Biochemist: The target is a DUF5655 domain-containing protein, or possibly one domain of it, from Eubacteriales. The binder is a nanobody, numbered sequentially along its chain.

Target sequence: MEVKGAQIERTEDGAVNDLSVDLFFMKQPELLPLYLEIERAVRDRLGDFEVVVQKSQITWKGPGSFAALWLPRWKRPDGRIYVGLSFFLEFQVESPRIPYSTEPYPNRWTHHTSVADLGELDEELMGWLYLSKEFSGRRRRRKS

Starting binder: EVQLVESGGGLVQAGGSLRLSCVASGIDISDNPMAWYRQPPGNERDWVATISNEETFYADSVKGRFTVSRDNAKNTLYLQMNSLEPEDTATYYCWDYSNKIWGQGTLVTVSS

Predicted complex (target, then binder):
Amino acid sequence: MEVKGAQIERTEDGAVNDLSVDLFFMKQPELLPLYLEIERAVRDRLGDFEVVVQKSQITWKGPGSFAALWLPRWKRPDGRIYVGLSFFLEFQVESPRIPYSTEPYPNRWTHHTSVADLGELDEELMGWLYLSKEFSGRRRRRKS
Amino acid sequence: EVQLVESGGGLVQAGGSLRLSCVASGIDISDNPMAWYRQPPGNERDWVATISNEETFYADSVKGRFTVSRDNAKNTLYLQMNSLEPEDTATYYCWDYSNKIWGQGTLVTVSS
């Protein structure tokens, strides 16, 4: 039981937040202030959402999962440190800001971008996050 | 046949106003996220505004001067452009994110 009881739980309801955002950033604590500013800005513009801390990412849930935030996995051309940000749409958006995107399921595109400061969290990116939050609600209602 | 058709462009003096229309046929755009883009002469296509449901998002360069809206009964997207400047000279395109289609564009020329 100890081995099973020691594992961070995969139950995704509100109770999954037994990991703190602070612990997620233990490996790169300098990114925590930036993450908190990003979270606050998105919450202020797009409304409330649940924060679910997982082993490899922080997931934001509105009606369903609409964004993932992660520690840097690649080097930006400008050399700046950043918080990784992924969002999900039923179509592909192409932009220099989105170096990577994949379609793991039909009509579900995952887009990977990065935010090095609040200036990069501009209205274009906020618009994509809004679309992602709305898409998460449509997917749940149309599931059959 | 699915298409988006822009209209309302033309020549206008600086400080003037224009209203662009984008009429959709063959699809219902009422619940689709839609955007306006513009391509200045000799430049890349730039994002101008996005509308989804009733939320709107604007590029800094047009915020406060342009308003995106739509009339679902007419299946039409609008861009109201006020206080026009010569830098607003471009071909304006509407974009339907869901169907991945562009309109053909309408030219706006702002003279000083």

How does this design sit?

Structural biologist: It spans a helical surface and a loop running from target E90 to V93. Binder P33 and Y97 both rest on target F91 and L131, with Y97 also reaching V93, and binder K100 lies against F91. In CDR2, F57 covers target R45, L46, M126, G127 and Y130. Binder S52 and E55 lean on Y130, E55 and the T56 backbone bond with target R45, and N53 hydrogen-bonds to target Y130 and E134. Framework W47 meets target E123 and E124. All structures and binding changes here are computed, not measured.

Biochemist: Each trial modifies the incumbent, the best design so far, and is judged against it. What does P33G in CDR1 do?

Structural biologist: It gives a large predicted loss. The proline ring sits against target F91 and L131, whereas the glycine variant has no reliable placement. Glycine removes that nonpolar surface and loosens the backbone, and either could matter.

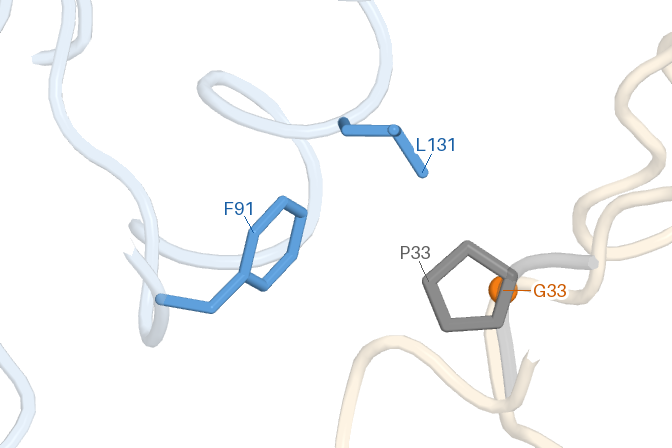
P33G beside target F91 and L131, with the old side chain gray, the new one orange and target residues blue. Throughout, dashed lines are the polar contacts of just the one model drawn; only those that persist from model to model count as bonds in the text.

Biochemist: What about S98R in CDR3?

Structural biologist: The predicted loss is large. Serine only grazes target E90 and F91, while arginine brings its positive charge near target R138. Repulsion with no compensating salt bridge may be the cost in this variant.

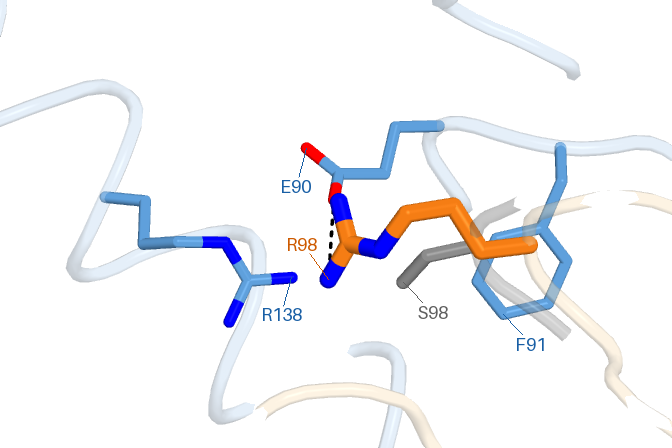
S98R with target E90, F91 and R138.

Biochemist: And P33S together with Y97G?

Structural biologist: That pair brings a large predicted loss. Both original rings cover target F91 and L131, and with serine and glycine the binder cannot be placed with confidence. Stripping that hydrophobic cover is a plausible cause, though I can't divide the effect between the replacements.

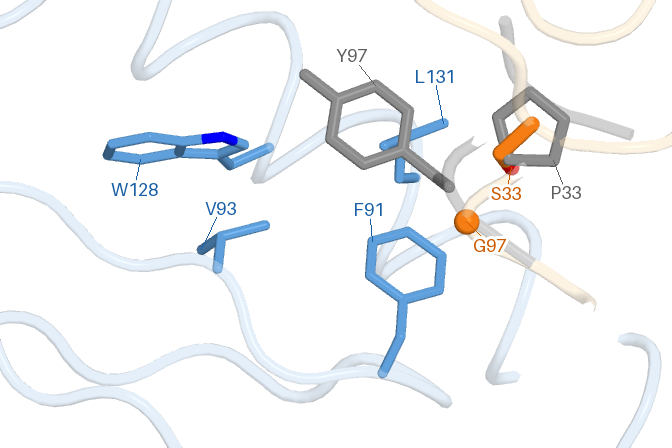
P33S and Y97G with target F91, V93, W128 and L131.

Biochemist: How do the CDR3 replacements Y97R and S98I fare?

Structural biologist: They produce a large predicted loss, with no dependable pose. Arginine would put a charge where tyrosine meets nonpolar target F91, V93 and L131, and isoleucine adds bulk where serine hardly makes contact. Either could be responsible.

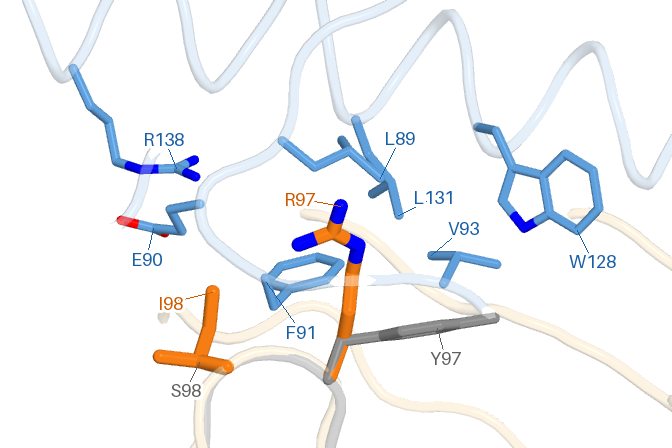
Y97R and S98I laid onto the earlier pose, near target E90, F91, V93 and L131.

Biochemist: What happens with Y58I in CDR2 plus S98R?

Structural biologist: A predicted gain, and this becomes the incumbent. Binder R98, unlike serine, forms a salt bridge with target E90, although it remains near R138. Position 58 only brushes target E123, as tyrosine or isoleucine. Since S98R alone loses, Y58I evidently changes how the arginine is accommodated, but its contacts don't reveal how. Without Y58I alone, I can't say whether the gain needs both.

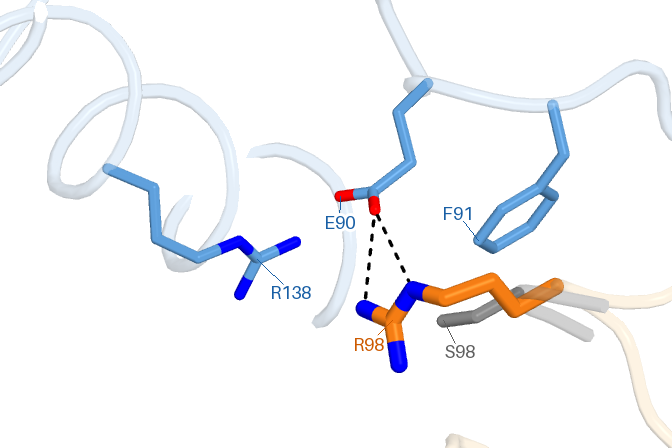
S98R, from the paired trial, with target E90, F91 and R138.

Biochemist: From that incumbent, what does I58V do?

Structural biologist: It causes a large predicted loss. Isoleucine has only a glancing contact with target E123, and the valine variant actually adds a backbone hydrogen bond to it. The contacts don't explain why removing one carbon costs so much.

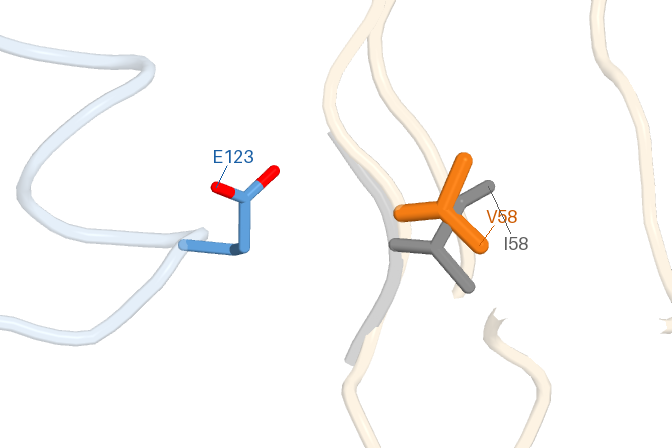
I58V beside target E123.

Biochemist: And T56K, also in CDR2?

Structural biologist: Predicted binding is essentially unchanged, so the incumbent stays. Threonine and lysine make the same backbone hydrogen bond to target R45, which probably explains why this side chain can be exchanged. A backbone bond from binder I58 to target E123 also appears, without evident benefit.

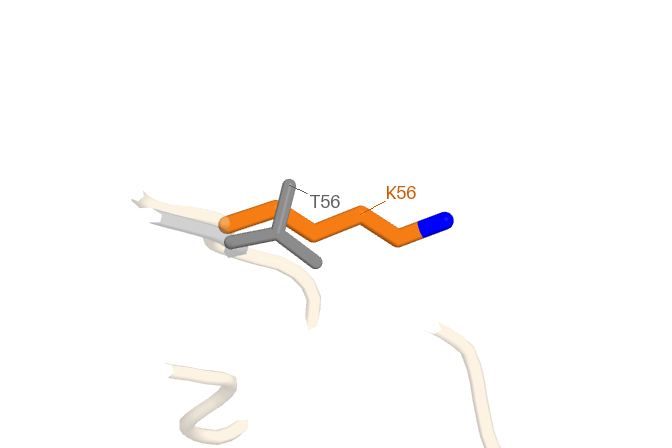
T56K, with no target residue close enough to be drawn.

Biochemist: What comes of F57W with Y97F?

Structural biologist: The result is a large predicted loss, and the pose becomes uncertain. In the incumbent, F57 fits among target R45, L46, E123, M126, G127 and Y130, where tryptophan may be too big. Phenylalanine at 97 keeps a ring for target F91, V93 and L131 but lacks the hydroxyl. Their effects can't be separated here.

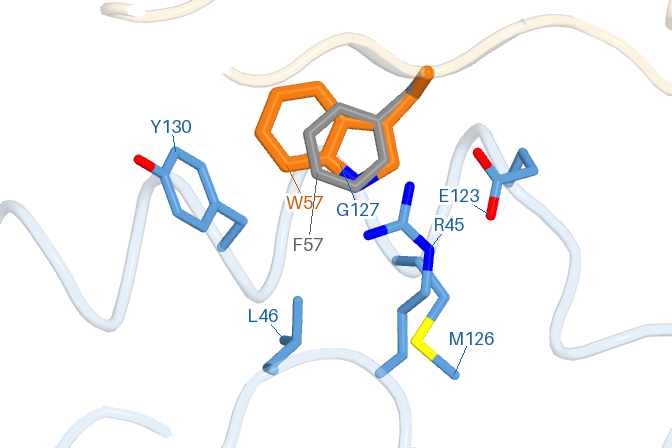
F57W laid onto the earlier pose, among target R45, L46, E123, M126, G127 and Y130.

Biochemist: How about K100F in CDR3?

Structural biologist: That is a large predicted loss. The incumbent's lysine just skims target Q92. The variant binds in a different modelled pose, with phenylalanine against the target's L32, P33 and L36. An exposed aromatic ring may favor another hydrophobic patch at the expense of the original arrangement.

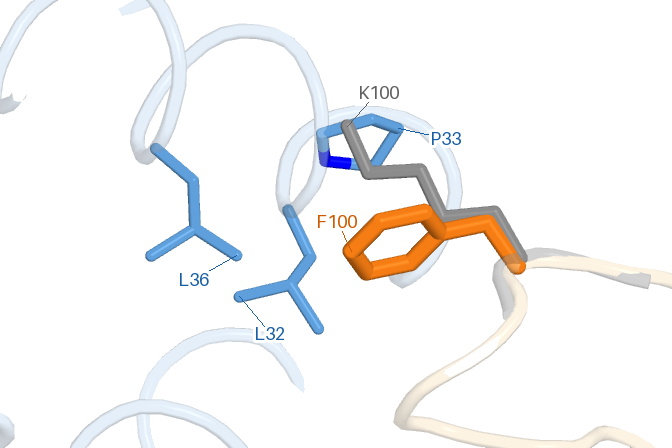
K100F with target L32, P33 and L36, the old binder laid onto the new pose.

Biochemist: What do S52N and T56I do in CDR2?

Structural biologist: Together they give a large predicted loss, and no trustworthy pose emerges. Serine lies against target Y130, where asparagine might be crowded. Isoleucine could in principle keep threonine's backbone bond to target R45. The tolerance for lysine at 56 makes me suspect S52N, but this trial doesn't isolate it.

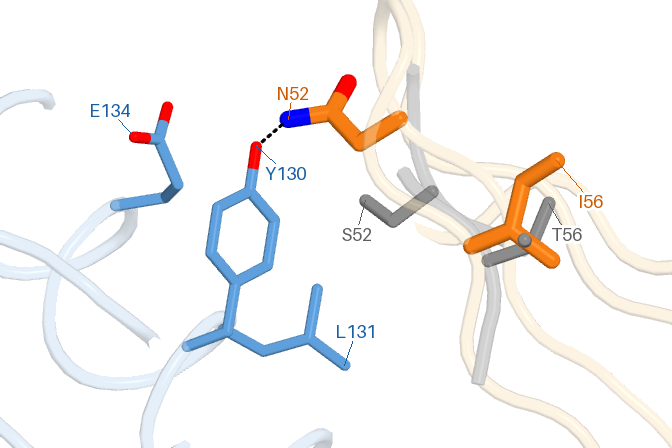
S52N and T56I with target Y130, L131 and E134.

Biochemist: What is the effect of Y97E?

Structural biologist: A large loss is predicted. Tyrosine spans target F91, V93 and L131, while glutamate retains only F91. A shorter, charged side chain probably covers this greasy patch poorly and is costly to take out of water. The backbone bond between binder I58 and target E123 appears again without rescuing it.

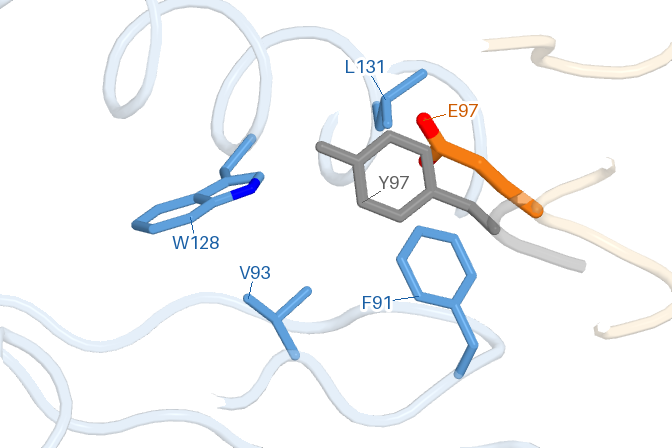
Y97E with target F91, V93, W128 and L131.

Biochemist: And I58W combined with R98K?

Structural biologist: The combination suffers a large predicted loss. Lysine keeps the positive charge but loses arginine's salt bridge to target E90, leaving only a faint contact with F91. Tryptophan, like isoleucine, scarcely meets target E123. The missing bridge is a candidate cause, but position 58 has proved sensitive too.

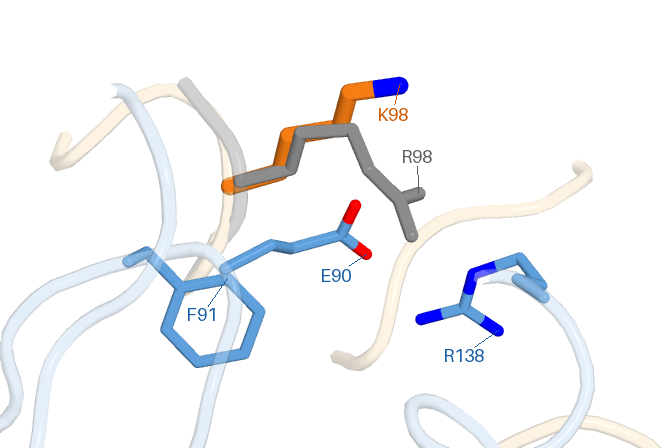
R98K with target E90, F91 and R138.

Biochemist: Where does P33A with Y97F lead?

Structural biologist: To a large predicted loss, with no convincing placement. Alanine offers less surface than proline to target F91 and L131, and phenylalanine removes the hydroxyl from the ring covering the same patch. Y97F has now appeared in two losing pairs, but not by itself, so its own cost is unknown.

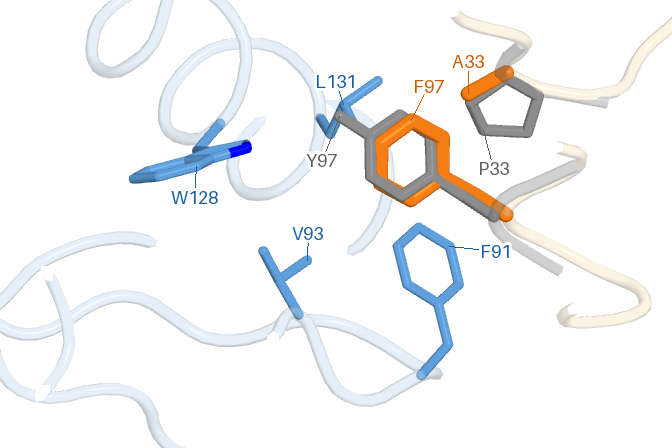
P33A and Y97F laid onto the earlier pose, with target F91, V93, W128 and L131.

Biochemist: What about F57R and Y97M?

Structural biologist: They lead to a large predicted loss and an unresolved pose. Arginine would bring a positive charge into phenylalanine's largely nonpolar seat, next to target R45. Methionine is hydrophobic but lacks the flat face tyrosine offers target F91, V93 and L131. Both may contribute.

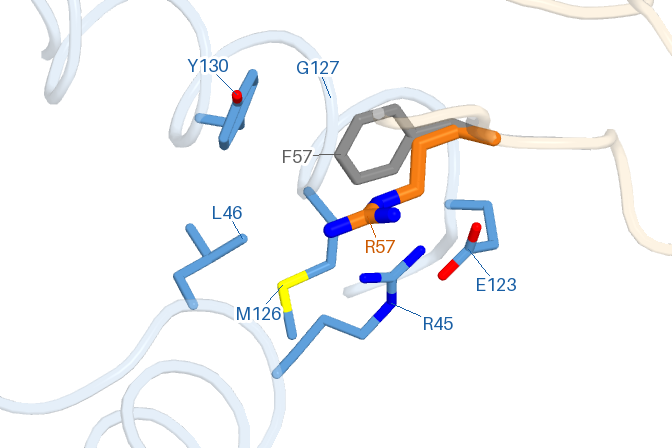
F57R laid onto the earlier pose, among target R45, L46, E123, M126, G127 and Y130.

Biochemist: How does Y97W alone fare?

Structural biologist: It shows a large predicted loss. Tyrosine's contacts with target F91, V93 and L131 give way to a complex that can't be modelled reliably. Taken with glutamate, this suggests that the site depends on tyrosine's particular size and shape, and being aromatic is not enough.

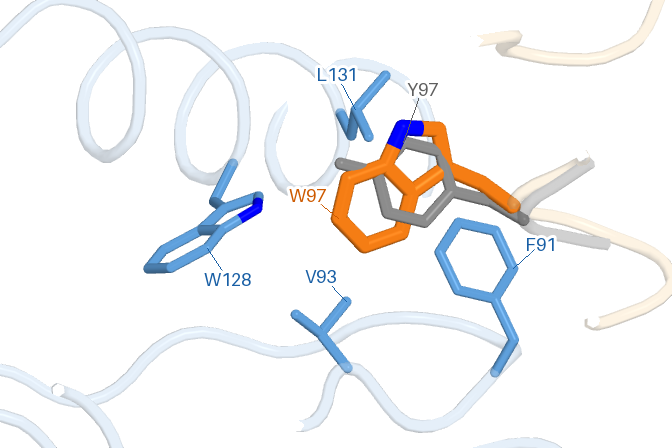
Y97W laid onto the earlier pose, with target F91, V93, W128 and L131.

Biochemist: And S52W?

Structural biologist: Here the predicted loss is large. Little serine already touches target Y130, and with tryptophan no pose is well supported. I infer that there is too little room against that helix for a bulky ring.

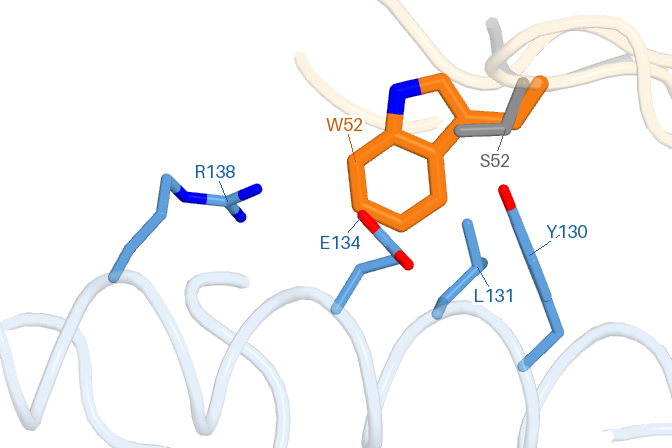
S52W with target Y130, L131, E134 and R138.

Biochemist: What does K100Q do?

Structural biologist: It yields a predicted gain and takes over as incumbent. Where lysine merely grazes target Q92, glutamine hydrogen-bonds to that residue's backbone. A neutral amide suits an exposed peptide group, and this probably helps secure CDR3 to the loop. The backbone bond from binder I58 to target E123 is present too, but it also accompanies an unchanged and a losing variant, so it is a less likely explanation.

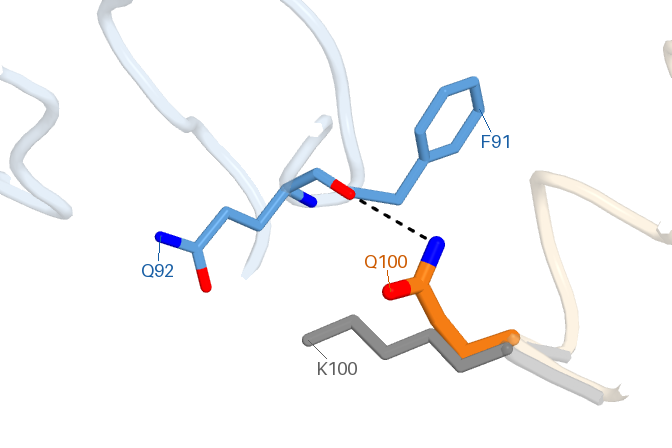
K100Q with target F91 and Q92.

Biochemist: From there, what do S52D and Y97V do?

Structural biologist: They incur a large predicted loss, leaving the placement in doubt. Aspartate would put a charge where serine meets target Y130, and valine is probably too short to span target F91, V93 and L131 as tyrosine does. Neither can be singled out, and the incumbent stays.

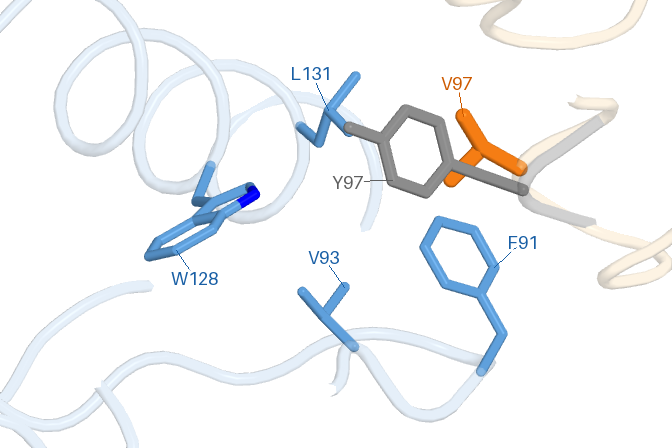
Y97V laid onto the earlier pose, with target F91, V93, W128 and L131.

Biochemist: Which design is best overall?

Structural biologist: The one carrying Y58I, S98R and K100Q. It shows a large predicted gain over the start, and its interface is modelled with confidence.

Final binder: EVQLVESGGGLVQAGGSLRLSCVASGIDISDNPMAWYRQPPGNERDWVATISNEETFIADSVKGRFTVSRDNAKNTLYLQMNSLEPEDTATYYCWDYRNQIWGQGTLVTVSS

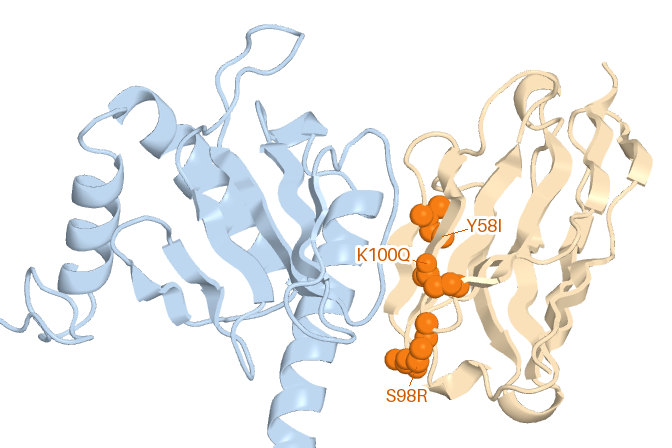
The whole final complex, with the target pale blue, the binder pale orange and side chains that differ from the start as orange spheres.

Biochemist: So what does this target want from a binder?

Structural biologist: The predictions favor close-fitting rings on two hydrophobic patches. Binder P33 and Y97 cover the one around target F91 and L131, and binder F57 fills the one between target R45, L46, M126, G127 and Y130, although F57 is only ever replaced in pairs. Beside these, the favored design keeps a small serine at 52 against target Y130, W47 against target E123 and E124, and the salt bridge from E55 to target R45. Position 56 bonds through its backbone and accepts threonine or lysine.

At the target's loop, the predictions favor polar partners: glutamine at binder 100 for the Q92 backbone, and arginine at 98 for E90. That arginine lies close to target R138 and is favored only alongside isoleucine at 58, a preference the contacts leave unexplained. The predictions argue against glycine at binder 33, bulk at 52, valine at 58, a charge or a larger ring at 97, and phenylalanine at 100.